# Substitutions in a minibinder against a Pseudomonas DUF3077 protein

The binder covers a mostly helical surface of a DUF3077 domain-containing protein from Pseudomonas. Two helical stretches supply a largely nonpolar patch with a few polar and acidic side chains, joined by a leucine near the N-terminus.

Target sequence: MLKTTVKTFSHIPLSRLPLFAVQPDVPVTDALDRTYCLLDLAQEMAEQAALTENSQQLCHVIVYLIDMAKATVDACSEGILTSVEAGHE

Starting binder, 66 residues: PPKIYLLKLKFGQNLIQKGDKKKRKALYRAAIEILEQARREAGEQDDEEVVREAEELLEIARRKAS

The predicted pose of the binder on its target:
């Protein structure tokens, strides 16, 4: 019933064009499950980075995972708000 | 096992807060849908504390949606 709306993210420097988008019409419950998994992976990588010399690449991965998680949550919130504003049942 | 339902609990709580700000009963109804799932999943893991938290939020959301 509750579904995402499109949310672009991962903007390319200089051009400011987004590279990725969260797709519309994904059930919010499924999108939130995926968000949790992304955050769990980011946490695991942060723990690994704390134990690793020269961990710059691990930090880049963490940033990508968090960017995806934030975009997915935004897509969930905005999808719900759009549905409420449109007055759909 | 990871407590995946905690994100749904927080998301539902934030929907209640958005309902308060925007004065839209439909946001409370959306919160109920998410919080019911969080309660079910916490119950499946015997997480009585989270079940109780979800039930408290559900009581608030249901009252505000009516």

Binder helix 1 lies across target L32, D33, T35 and Y36 and reaches V73, C76, S77, I80 and L81. Helix 2 meets target L2, T29, L81 and V84. All structures and binding changes here are computed predictions, not experimental observations. Each mutant is built on the incumbent, the best design so far, and compared with it.

## A26Y

Taken on its own, A26Y is predicted to disfavor binding strongly. Binder A26, in helix 2, rests against target V84, and with tyrosine there the complex cannot be modelled reliably. The ring probably needs more room than this close approach allows. Alanine stays.

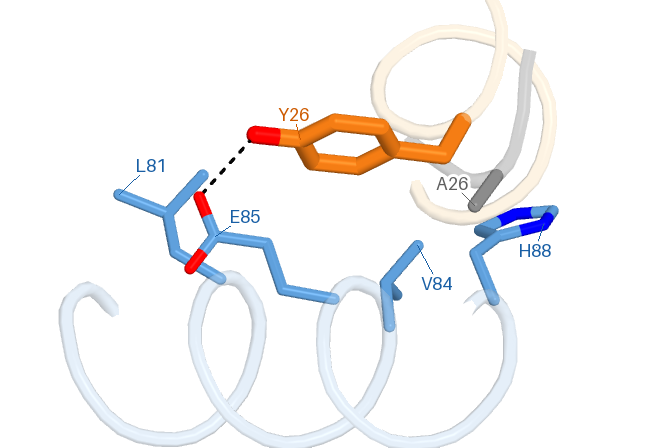
A26Y near target L81, V84, E85 and H88, with the old side chain gray, the new one orange and target residues blue. Only one of the repeated predictions is pictured each time, with dashes for its possible hydrogen bonds; a bond that most other predictions lack is treated as absent in the text.

## L27F

When L27F is introduced into the incumbent, predicted binding declines. From helix 2, leucine contacts target L81 and V84. Phenylalanine keeps both and adds I80, but binder K22 loses its contact with L81. The larger ring may disturb neighboring packing, and leucine is retained.

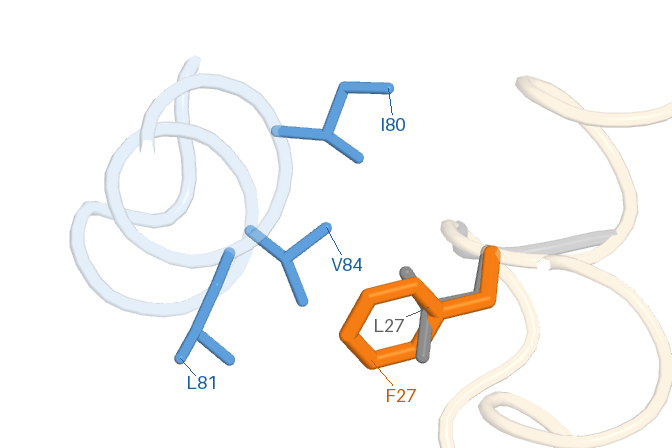
L27F beside target I80, L81 and V84.

## I34P and Q37R

Modelled with the target, this helix 2 double mutant seems no different as a binder. Isoleucine packs against target L2, whereas proline only grazes L2 and T29. Arginine keeps glutamine's contact with target T29, adding a hydrogen bond to it and a salt bridge to D33, while several contacts shift elsewhere. These polar gains may offset proline's usual cost to a helix, but the effects cannot be separated. Neither substitution is kept.

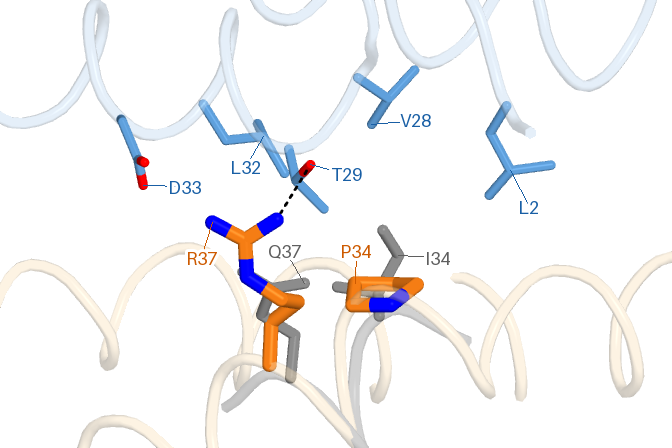
I34P and Q37R with target L2, V28, T29, L32 and D33.

## R40E

For R40E, predicted affinity is similar to the incumbent's. Neither side chain at this helix 2 position makes a lasting contact with the target, which probably explains why reversing the charge matters so little. The incumbent stands.

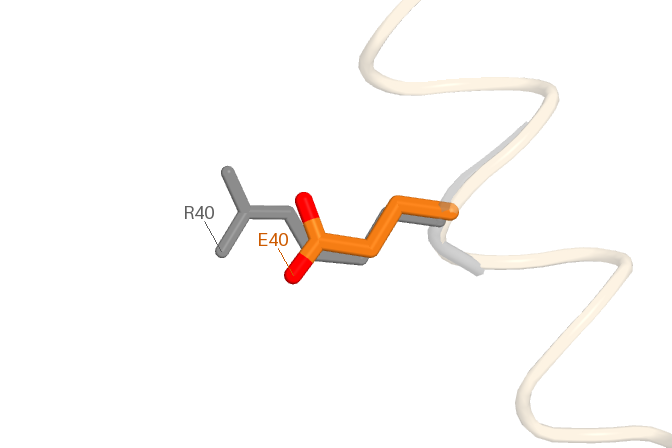
R40E, with no target residue near enough to be drawn.

## F11V and R24I

Taken together, F11V and R24I are predicted to weaken binding greatly, and both are dropped. Binder F11, in helix 1, bridges the target's two helical stretches, touching L32, V73, C76, S77 and I80. Binder R24, in a loop, touches target V84. The mutant has no dependable bound arrangement. Losing the ring's reach is a plausible cause, although R24I may contribute.

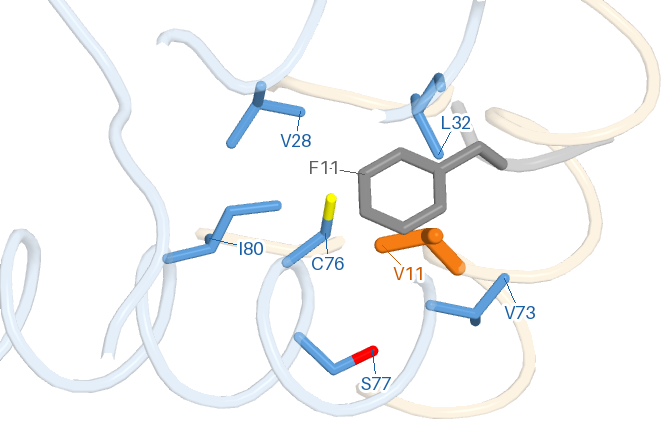
F11V among target V28, L32, V73, C76, S77 and I80.

## K22Y

When K22Y enters the incumbent, computed binding holds steady. The helix 1 lysine lies against target L81, while tyrosine finds no stable partner. Elsewhere, binder K8 gains target T29 and binder P2 loses target Y36. The contact from position 22 appears dispensable, but the substitution offers no advantage and is not kept.

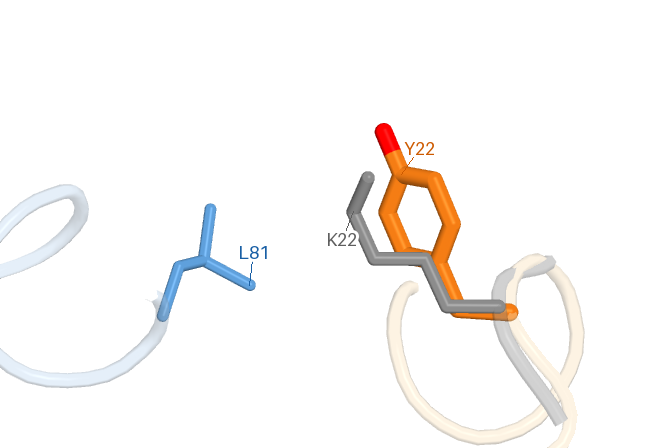
K22Y near target L81.

## I34M

The I34M mutant is modelled as a weaker binder. Methionine trades isoleucine's contact with target L2 for V28 and L32, and binder F11 shifts from target V73 to V28. The long side chain may intrude on the packing around F11. Losing L2 is a less complete explanation, since the proline double mutant loosens that contact without a net penalty. Isoleucine stays.

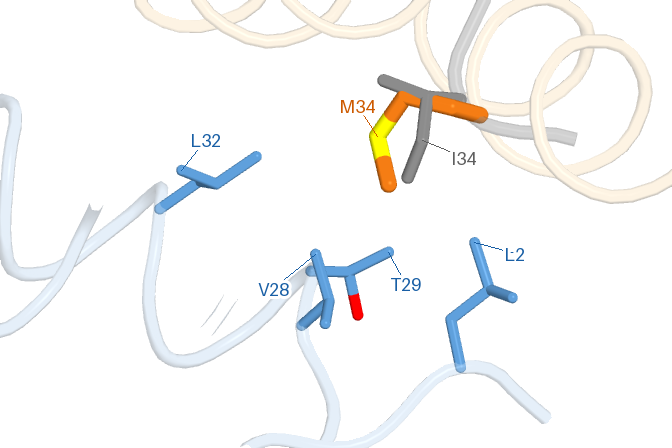
I34M with target L2, V28, T29 and L32.

## R24D

Predicted affinity for R24D is about level with the incumbent's. The loop arginine leans on target V84, which aspartate only brushes. Neither that packing nor the positive charge seems important here, and the incumbent is unchanged.

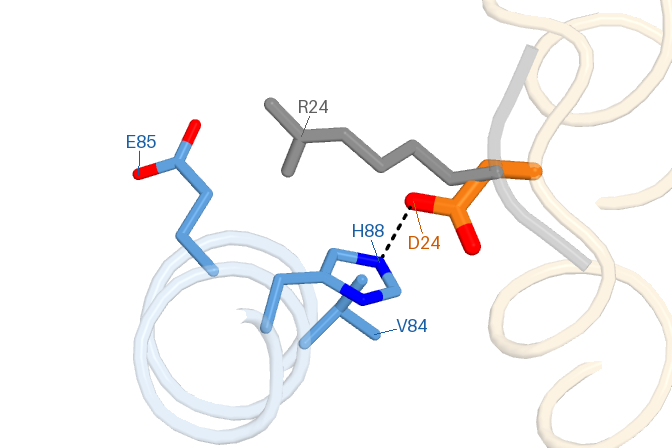
R24D near target V84, E85 and H88.

## F11T and A30F

As a pair, F11T and A30F are expected to impair binding severely. Threonine puts a small polar group where binder F11 spans target L32, V73, C76, S77 and I80, while phenylalanine adds bulk where binder A30 meets target L2. No trustworthy placement of the binder results. A cavity, a clash or both could be responsible, and neither substitution is carried forward.

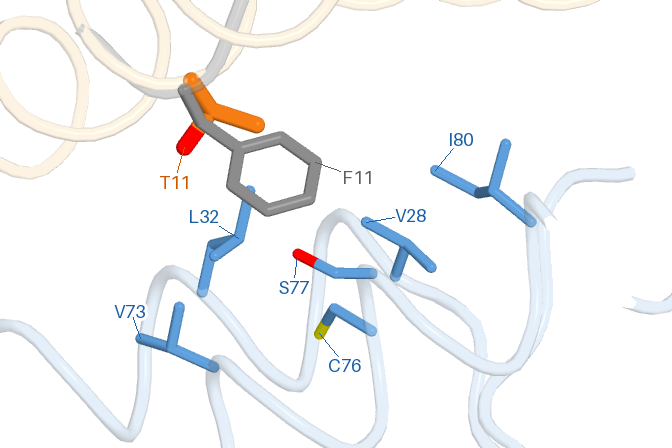
F11T, laid onto the earlier design's pose, with target V28, L32, V73, C76, S77 and I80.

## E33Q and L58I

When E33Q and L58I are introduced, predicted binding improves, and this mutant becomes the incumbent. Binder position 33, in helix 2, touches target L2 before and after, while position 58, in helix 3, has no persistent target contact either way. Binder K8 gains target T29, but it also does so in the neutral K22Y mutant. The contacts do not explain the improvement, and neither substitution can take sole credit.

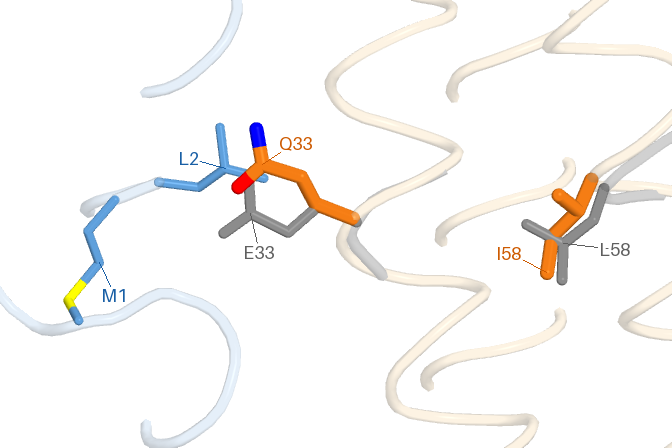
E33Q and L58I, with target M1 and L2.

## A30V

In the modelled complex, the A30V mutant appears to bind less well. Valine keeps alanine's contact with target L2 and also reaches I80. Its branched side chain may crowd the interface or suit helix 2 less well, outweighing the added contact. Alanine remains.

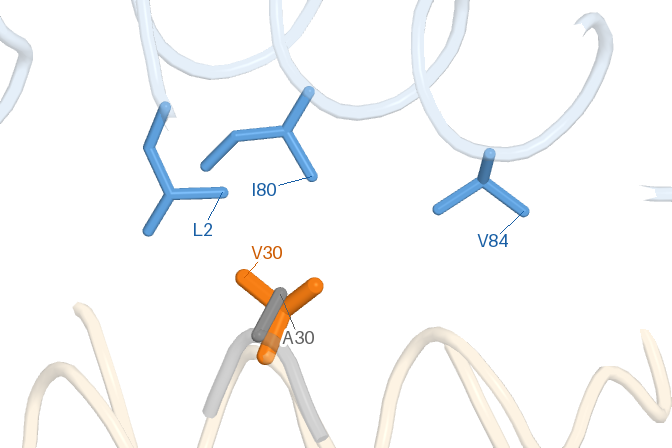
A30V beside target L2, I80 and V84.

## L7M

L7M leaves computed affinity much as it is. Both side chains extend from helix 1 to target L32, T35 and Y36, suggesting that this patch accepts either of these similarly sized nonpolar residues. The incumbent keeps leucine.

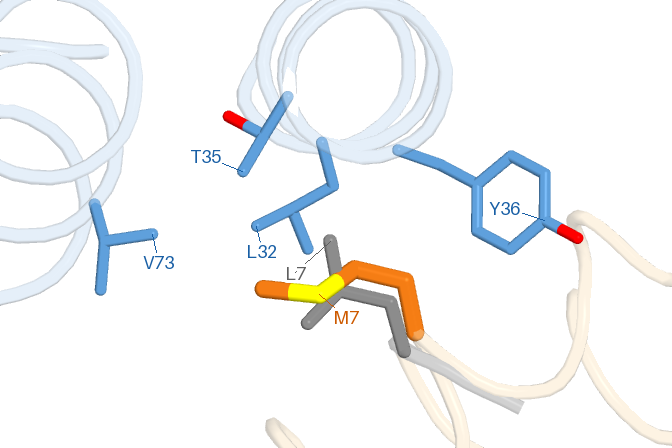
L7M with target L32, T35, Y36 and V73.

## Q37V

By itself, Q37V is predicted to favor binding. In the incumbent, the helix 2 glutamine only skims target T29, whereas valine packs against it. A compact nonpolar group may fit threonine's methyl group without having to immobilize a flexible polar side chain. Although binder P2 loses target Y36, valine is carried forward alongside E33Q and L58I.

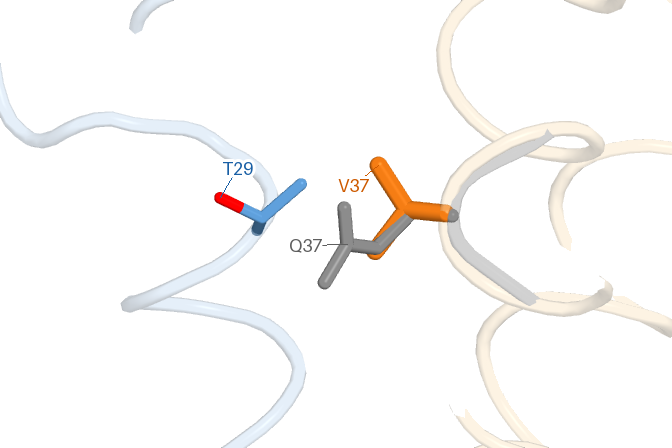
Q37V beside target T29.

## R24K

With R24K added to the incumbent, predicted binding is essentially unchanged. Arginine now makes only glancing contact with target V84 and E85. Lysine settles against V84, and binder P2 regains target Y36. As with R24D, the loop position appears tolerant, and arginine stays.

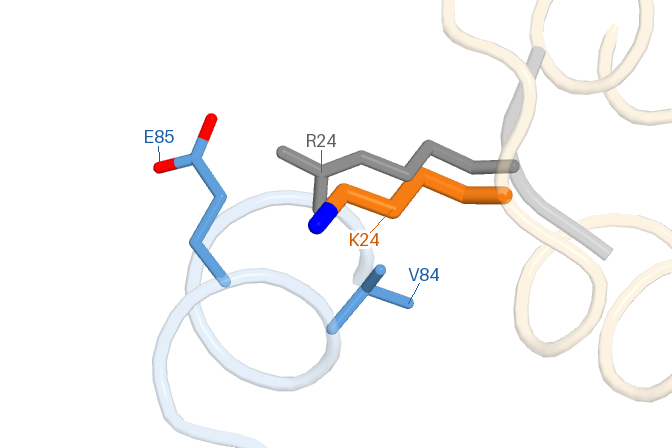
R24K near target V84 and E85.

## F11H and L27W

The mutant carrying F11H and L27W is modelled as a weaker binder. Histidine keeps target L32 and C76 and hydrogen-bonds to S77, but gives up V73 and I80. Tryptophan keeps target L81 and exchanges V84 for S77. Binder L15 and K22 lose target I80 and L81, respectively, and helix 2 contacts rearrange around V84. The hydrogen bond apparently cannot repay the disturbed nonpolar packing, though either substitution could be at fault. Both are dropped.

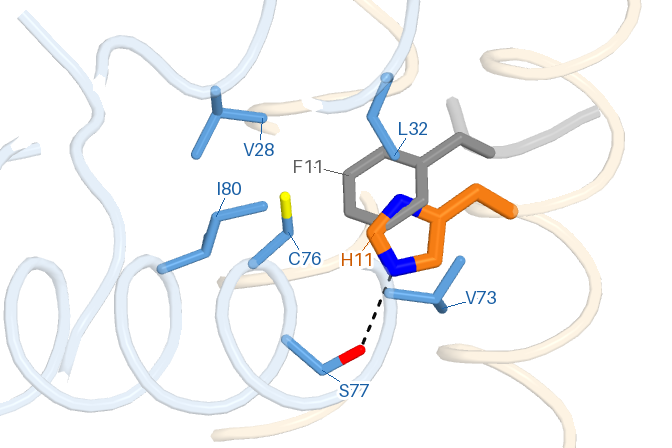
F11H among target V28, L32, V73, C76, S77 and I80.

## I4F

Predicted affinity is higher for I4F than for the incumbent. Isoleucine, early in helix 1, contacts only target Y36 in that design, while phenylalanine reaches D33, Y36 and C37. The broader ring probably covers this surface more fully and offers the tyrosine an aromatic partner. I4F joins the incumbent.

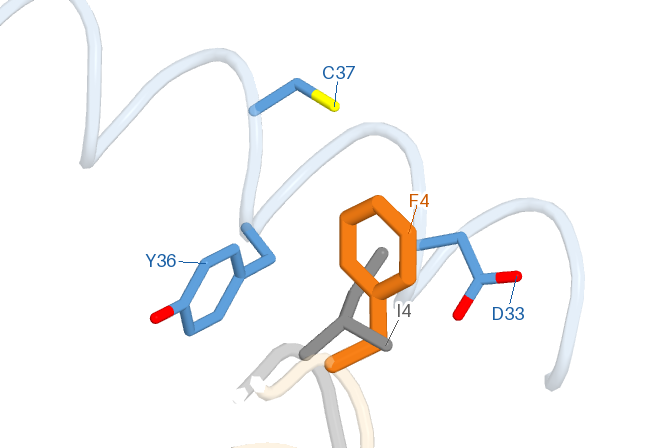
I4F with target D33, Y36 and C37.

## K8Q

On its own, K8Q is predicted to weaken binding sharply. The helix 1 lysine packs against target T29 and L32 and forms a salt bridge with D33. Glutamine still touches L32 and hydrogen-bonds to D33 and the backbone of T29. Neutral hydrogen bonds appear to be a poor replacement for the charge pair, so lysine is retained.

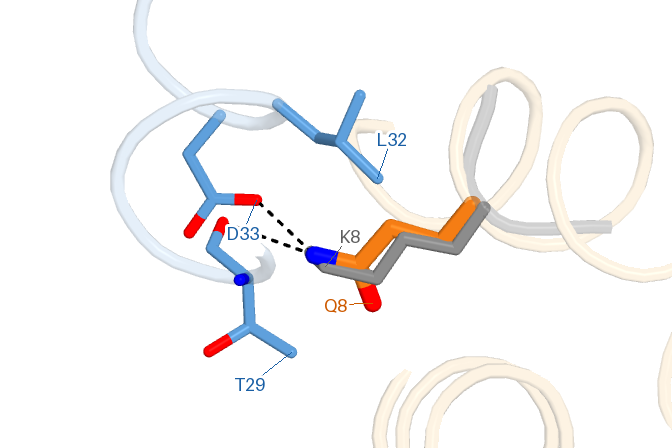
K8Q beside target T29, L32 and D33.

## The final design and what the target wants

The best design carries I4F, E33Q, Q37V and L58I. It is predicted to bind far better than the start, and its interface is modelled with confidence.

Final sequence: PPKFYLLKLKFGQNLIQKGDKKKRKALYRAAIQILEVARREAGEQDDEEVVREAEELIEIARRKAS

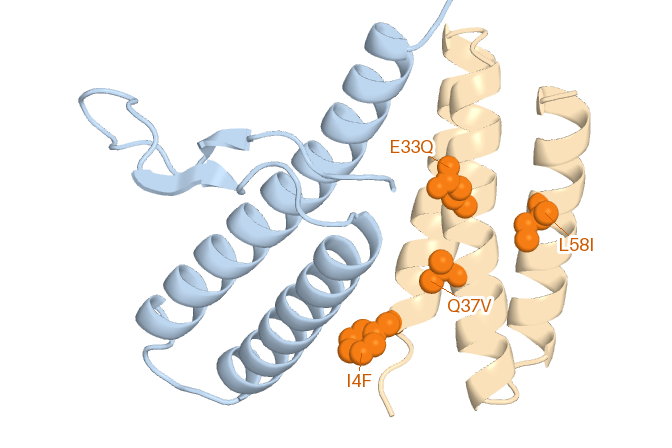
The final complex, with the target pale blue, the binder pale orange and the side chains that differ from the start as orange spheres.

On binder helix 1, the predictions favor an aromatic ring at position 4 against target Y36 and C37, leucine or methionine at 7, and a positive charge at 8 to pair with target D33. They also support keeping phenylalanine at 11, between the target's helical stretches. Every mutant that replaces it fares worse, although each carries a second substitution.

On helix 2, the predictions favor modestly sized nonpolar side chains: alanine at 26 and 30, leucine at 27 against target L81 and V84, isoleucine at 34 against target L2 and V28, and valine at 37 against target T29. Binder Q33 and I58 are supported only as a pair, while the single substitutions at 22, 24 and 40 make little difference.

The changes to avoid are neutralizing position 8, placing a small or polar residue at 11, adding bulk at 26, 27 or 30, and using methionine at 34. Extra contacts alone are a poor guide on this surface: they accompany better predicted binding at position 4, but worse at 27 and 30.